A phenylalanine on a short helix, flanked by long loops rich in proline and isoleucine, marks the site we are looking at. The target is a DUF4142 domain-containing protein from Flavobacterium, and the binder is a 63-residue minibinder with two helices joined by a loop. Every structure and outcome here comes from computation, and none from measurement.

Target sequence: MASCSNQENKYTNFFYKMESAPEEPIIDFSTIDCLNESNQKAIELSSKSLRLTTDLKTLELLLKIKRDHKKINSDFKRLTNDNLIIIPKPIYNIDVSNDTIHHQKPEFVILKKLQTEIKNQITSFDIIEKKTKNNDFKLFAIQSKRILNDNNEALKTLLSS

Starting binder: MEIIYRIRYILQYFKYMTYTYIYNLIFDPKVDKEKLKEGFMDFKSETPKILKKAFKKLKKELQ

Co-folded model of the target and the binder:
């Protein structure tokens, strides 16, 4: 689990010879990949849930969540492009076929999966906030975490009712 | 010399992502193979474009 010390040992390749003082990585490589996948999955799950919902409160929350994620995605693309960082395209599909709970409605399963993706995003932005030395990315991570925590709390309330 | 660190980052990221695509192709049966192919091809095509921008900035700063 001590990934910080192992991470320093991984930087023994020839590129370290070019630095007198290491520049921060703006974002860990795995964090870019995880965040992009989770963000896209959250948008897709919101869209699927919108097609299934019959409740006005749920509809309004899902529209807000979808808009929030599209804004976060747009800001992320702008910031990464400005910093010469390539965002990889998602390579996974949403897995909604593994419903093993016979008493739960498909809408409930999809909303639970949406909440899971939002929690994953919050974790990814927390890593960015803690590790980045780039002020633009730090502020973006803080703002995005705040929005996503609000999304998560609203989903938590909805799923408890 | 900040741009030199950016160039190093781009090269390290390309190496990381190439390994990740190969690892996922071999070991993760849940990956969508068509999306993986498209993603890898896109990443390969974007890397030279980003490097070209970085080297252009480096050349400008050296002169």

That phenylalanine is the target's Phe29. Each variant makes substitutions in the binder and is compared with the parent sequence, the best design so far.

## Variant 1

We begin with Y5F, M17G, D42S and A54H. In the first helix, Tyr5 rests on the target's Glu23 and Met17 on its Pro88. In the second, Asp42 pairs with target Lys89, and Ala54 grazes target Leu84. Predicted binding is much weaker, and the variant is dropped. With no reliable pose, we cannot single out a cause.

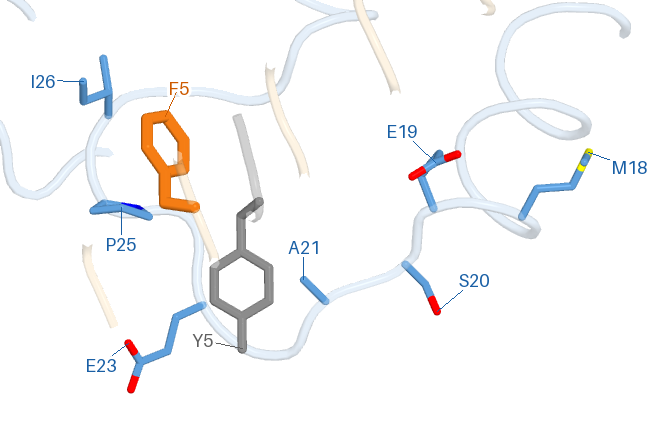
Y5F near target Glu23 and Pro25, with the old side chain gray, the new one orange and target residues blue. Each close-up shows one of several predicted models, with close polar atoms joined by dashes; the description keeps to bonds found in a majority of the models.

## Variant 2

K35Y replaces a second-helix lysine that lies against target Ile91 and hydrogen-bonds to target Asn93. The modelled interface deteriorates sharply, so the parent sequence stays. The tyrosine contacts the target's Lys89 and Pro90 backbone instead, while binder Tyr13 loses hold of target Ile86. A bulky ring may shift the binder's fit.

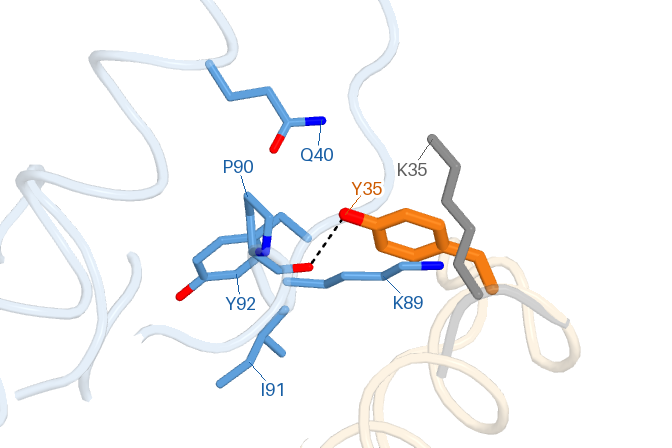
K35Y beside target Lys89, Pro90 and Ile91, with the old binder overlaid on the new pose.

## Variant 3

Next is Y13W. This first-helix tyrosine touches the target's Phe29, Ile32 and Ile86, and hydrogen-bonds to the Ile86 backbone. The variant is predicted to bind far more weakly and is set aside. Tryptophan reaches target Pro88 but loses Ile32 and the hydrogen bond, suggesting a poor fit in this background.

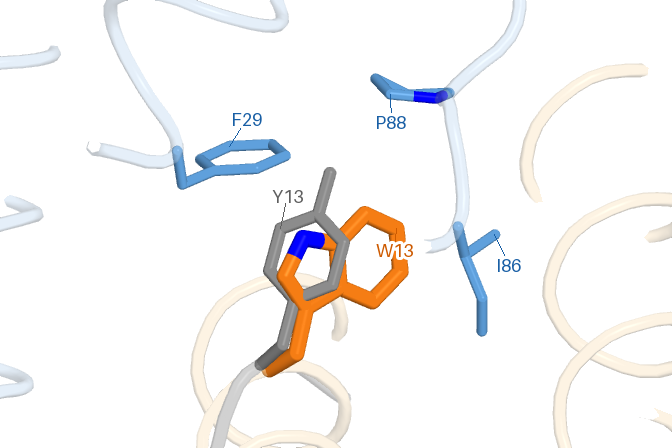
Y13W among target Phe29, Ile86 and Pro88, with the old binder overlaid on the new pose.

## Variant 4

A54S adds a hydroxyl where alanine just brushes target Leu84. Predicted binding is much weaker, and alanine stays. No dependable pose emerges, and so slight a contact does not explain the drop.

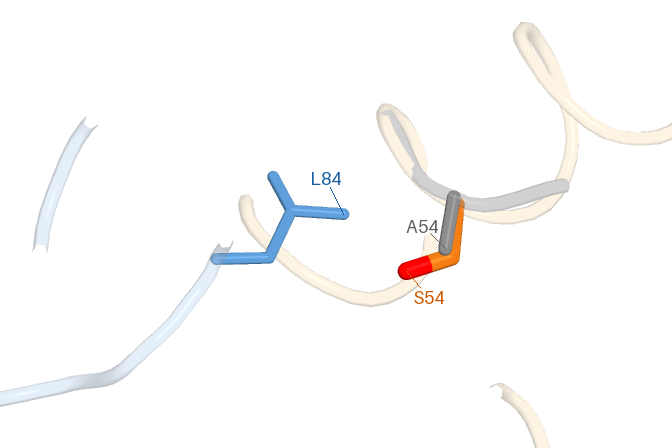
A54S near target Leu84, overlaid on the parent's pose.

## Variant 5

K35F changes the lysine beside the target's Ile91 and Asn93. The modelled interface deteriorates greatly, and we keep the parent. The pose is uncertain, but phenylalanine cannot supply the side-chain hydrogen bond, which may matter.

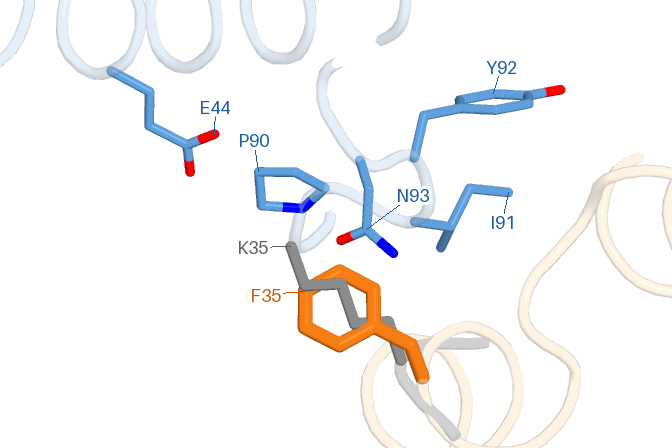
K35F near target Ile91 and Asn93, overlaid on the parent's pose.

## Variant 6

D42E lengthens the acid that forms a salt bridge with target Lys89. This variant is predicted to bind more weakly and is not kept. Glutamate hardly touches the lysine, so matching charge apparently does not ensure a fit.

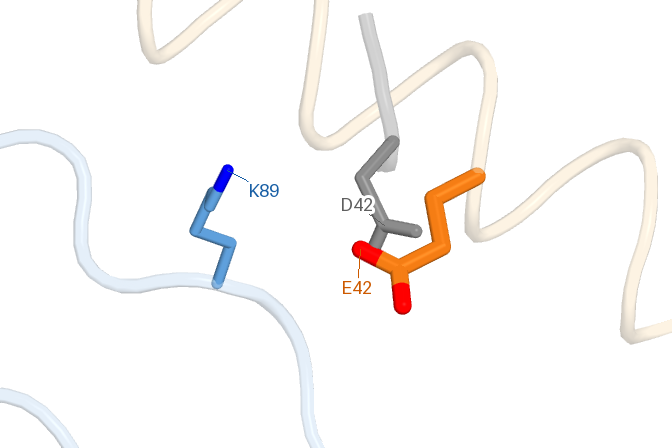
D42E beside target Lys89.

## Variant 7

M17R puts a positive charge where methionine leans on target Pro88. Predicted binding is stronger, and this becomes the parent sequence. Arginine keeps the proline contact and adds a salt bridge to target Asp33. Its long hydrocarbon stem and charged tip probably suit these two different neighbours.

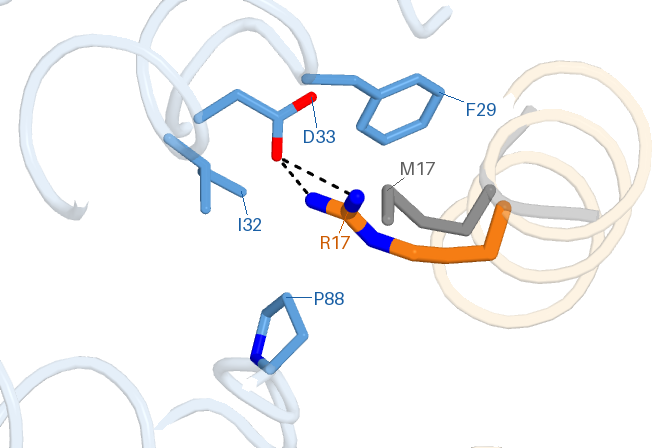
M17R near target Asp33 and Pro88, with the old binder overlaid on the new pose.

## Variant 8

Now take R6E with A54I. In the first helix, Arg6 pairs with target Glu24, rests on Ile26 and hydrogen-bonds to Asn83, while the binder's Ala54 skims target Leu84. The modelled interface deteriorates sharply, and neither substitution is kept. Both new side chains merely graze Leu84. Repulsion from the target's Glu24 is plausible, though the isoleucine could also contribute.

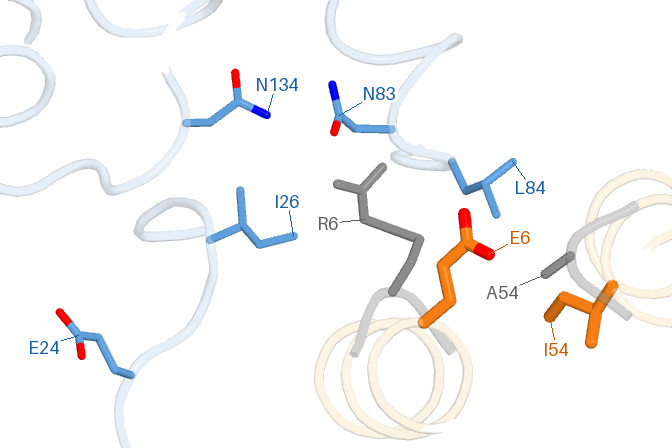
R6E and A54I with target Glu24, Ile26, Asn83 and Leu84.

## Variant 9

Y9F and Y23F remove hydroxyls from the first helix. Tyr9 contacts the target's Pro22, Ile26, Phe29 and Ile85 and hydrogen-bonds to its Ile27 backbone. Tyr23 covers the target's Lys10, Tyr11, Phe14 and Phe15. Predicted binding is essentially unchanged, so the parent stays. The hydrogen bond goes, but both rings remain against the target, suggesting that packing matters more than the hydroxyls.

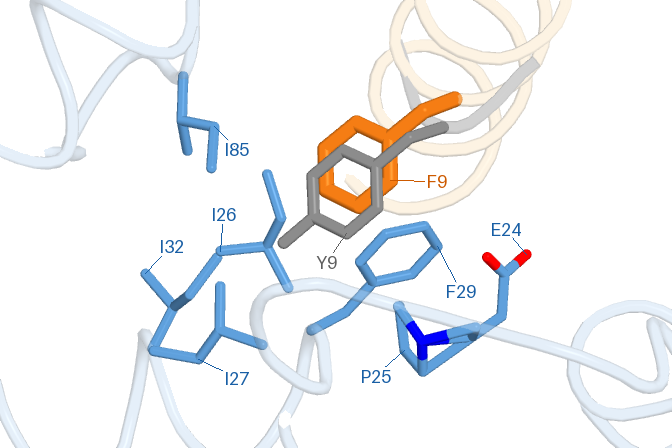
Y9F near target Pro25, Ile27, Phe29 and Ile85.

## Variant 10

Here we have Y13I, Y16G, R17N and V31G. Both tyrosines contact target Phe29, Arg17 pairs with target Asp33, and Val31, in the binder's loop, touches target Ile91 and Tyr92. The variant is predicted to bind far more weakly and is discarded. No reliable pose remains. Smaller side chains probably strip away packing, and glycine may loosen the helix.

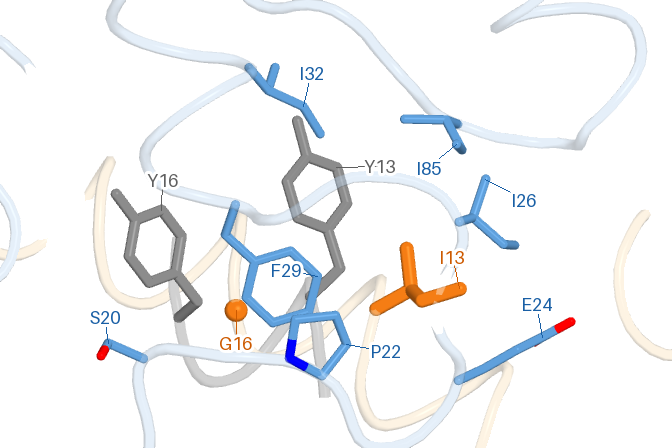
Y13I and Y16G near target Phe29, Ile32 and Ile85, overlaid on the parent's pose.

## Variant 11

E2R comes with D28Y. Glu2, at the start of the first helix, brushes target Glu24. The loop's Asp28 pairs with target Lys10 and hydrogen-bonds to target Tyr92. Predicted binding is much weaker, so both acids stay. Losing Asp28's polar contacts is a plausible cause, but the pose is uncertain and neither change is isolated.

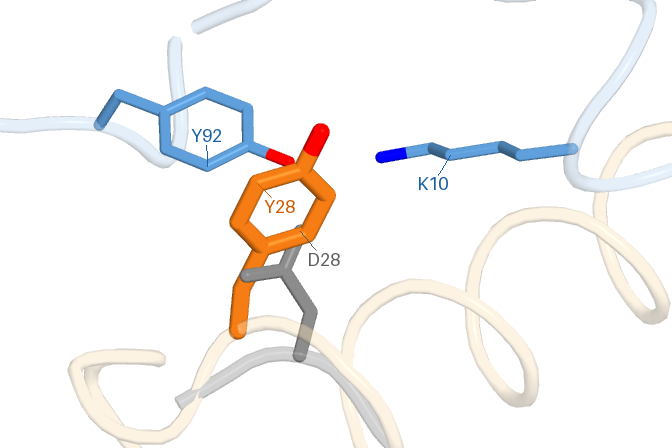
D28Y near target Lys10 and Tyr92, overlaid on the parent's pose.

## Variant 12

This one combines R6E, K30I, F43M and K53L. Arg6 engages target Glu24 and Asn83, and the loop's Lys30 lies on target Tyr92. In the second helix, Phe43 meets target Ile86 and Lys53 meets target Leu84. The modelled interface deteriorates greatly, leaving the parent in place. Without a trustworthy pose, Glu6 is only a suspect, shared with variant 8.

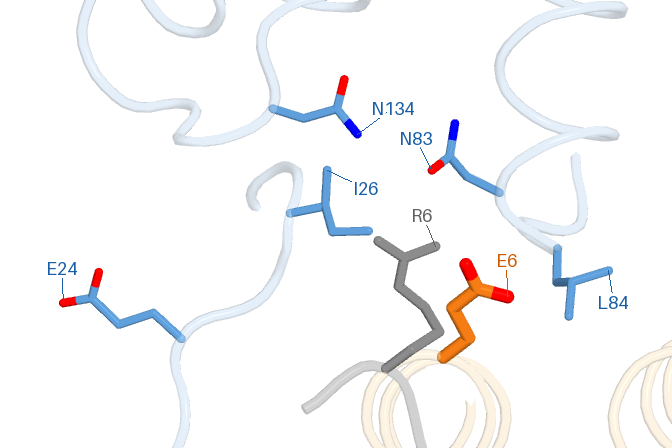
R6E near target Glu24, Ile26 and Asn83.

## Variant 13

R6Q joins Y9F, changing the arginine paired with target Glu24 and the tyrosine bonded to the target's Ile27 backbone. The variant is predicted to bind more tightly and becomes the parent sequence. Gln6 only skims the target's Asp82, Asn83 and Leu84, while Phe9 keeps the tyrosine's packing and adds target Pro25. The old polar contacts seem dispensable, though neither substitution earns the credit alone.

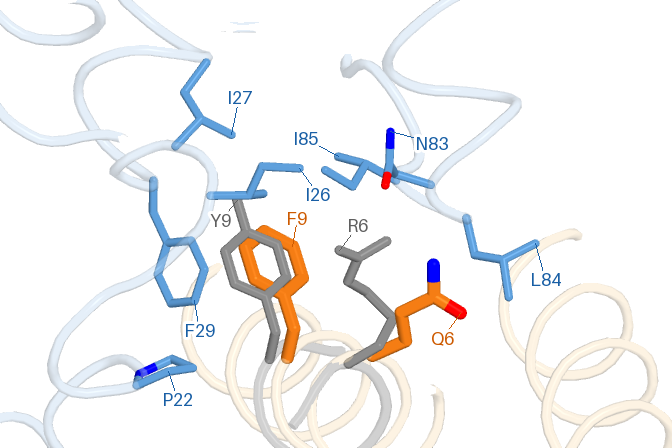
Y9F and R6Q with target Pro22, Ile26, Phe29, Asn83 and Ile85.

## Variant 14

Consider Y19Q, Y23E, K30R and F43H. First-helix Tyr19 rests on target Phe15 and Met18, and Tyr23 on target Lys10, Tyr11, Phe14 and Phe15. The binder's Lys30 and Phe43 touch target Tyr92 and Ile86, respectively. Predicted binding is weaker, and we keep the parent. Arg30 and His43 retain their partners, but Gln19 loses Met18, Glu23 loses Lys10 and Phe14, and binder Tyr13 leaves target Ile86. Polar side chains probably cover this largely hydrophobic surface less well.

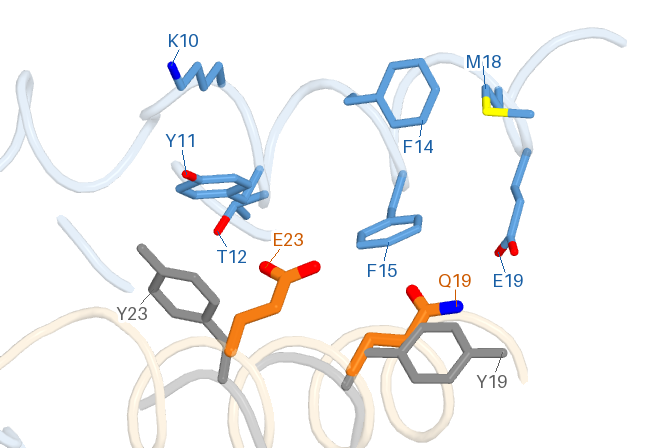
Y23E and Y19Q against target Lys10, Tyr11, Phe14, Phe15 and Met18.

## Variant 15

Next come I3V, R8Y, Y13W and D42Y. In the first helix, Ile3 grazes target Leu84, Arg8 grazes target Pro22, and Tyr13 sits among target Phe29, Ile32 and Ile86. Asp42 pairs with target Lys89. The modelled interface improves, and all four substitutions enter the parent sequence.

Val3 has no steady contact, Tyr8 has only slight ones, and Tyr42 lies against Lys89. Unlike in variant 3, Trp13 reaches target Pro88 while keeping Ile32 and the Ile86 backbone hydrogen bond. Its fit seems to depend on the surrounding sequence, and no single change can claim the gain.

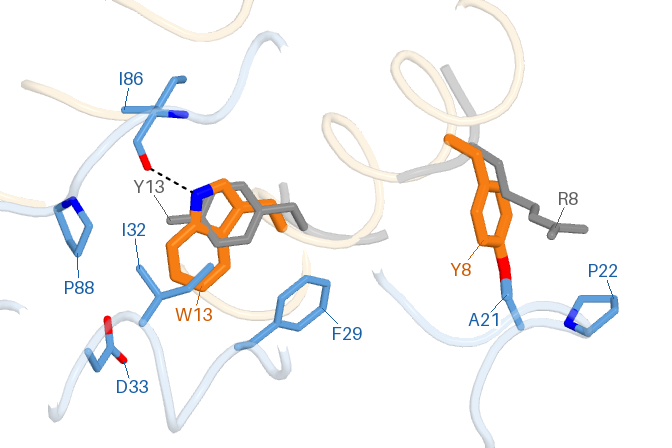
Y13W and R8Y with target Ala21, Pro22, Phe29, Ile32, Ile86 and Pro88.

## Variant 16

We turn to Y5R, Y8R, T20I and K35F. Along the first helix, Tyr5 contacts target Glu23, Tyr8 brushes target Ala21 and Pro22, and Thr20 touches target Tyr11. Lys35 still meets target Ile91 and Asn93. Predicted binding is far weaker, and the variant is dropped. There is no reliable pose, though K35F caused a large predicted loss alone and may suffice here.

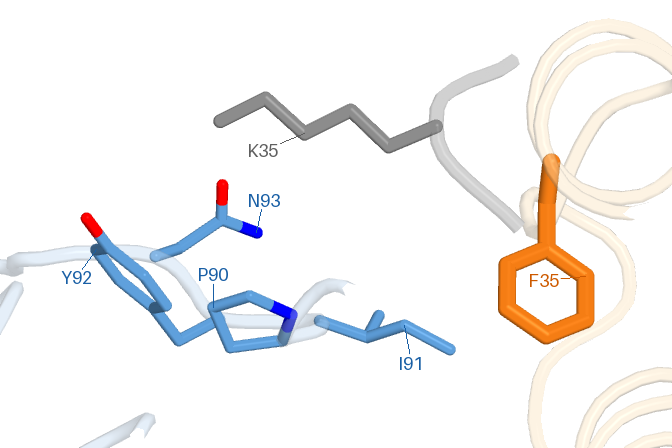
K35F near target Pro90, Ile91, Tyr92 and Asn93.

## Variant 17

Y5F and K35L change the tyrosine on target Glu23 and the lysine bonded to target Asn93. The modelled interface deteriorates sharply, so the parent stands. Phe5 makes no steady contact, and Leu35 keeps Ile91 but loses Asn93. The binder's loop also loses its links to target Lys10 and the Ile91 backbone. Lys35 may help seat that loop, although Y5F could contribute.

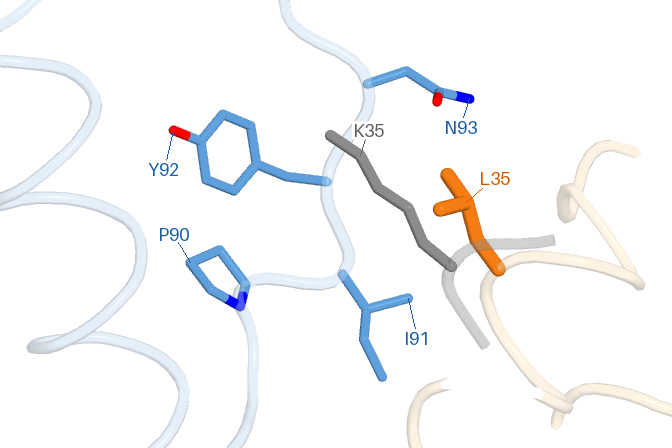
K35L beside target Ile91 and Asn93.

## What the target wants

The best design is variant 15, carrying I3V, R6Q, R8Y, Y9F, Y13W, M17R and D42Y. It is predicted to bind much more tightly than the starting binder, with a confidently modelled interface.

Final binder: MEVIYQIYFILQWFKYRTYTYIYNLIFDPKVDKEKLKEGFMYFKSETPKILKKAFKKLKKELQ

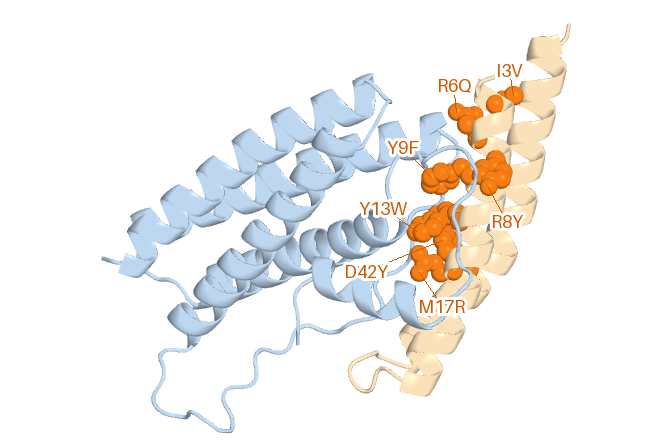
The final complex, with the target pale blue, the binder pale orange and substituted side chains as orange spheres.

The predictions favor aromatic residues at binder positions 9, 13 and 16 around target Phe29, with position 13 hydrogen-bonding to the target's Ile86 backbone. They also favor rings at 19 and 23 over the target's Phe14, Phe15 and Met18. The binder's Phe43 and Ile50 add hydrophobic cover for target Ile86.

Among polar contacts, the clearest preferences are binder Arg17 for target Asp33 and binder Lys35 for target Asn93. The loop's Asp28, facing target Lys10 and Tyr92, also looks worth keeping. Other salt bridges appear optional, since glutamine serves at binder position 6 and tyrosine at 42.

The predictions argue against aromatic or leucine replacements for Lys35, glutamate at 42 and serine at 54. Less firmly, because these changes came in groups, they disfavor glutamate at 6 and trading the interface rings for small or polar side chains.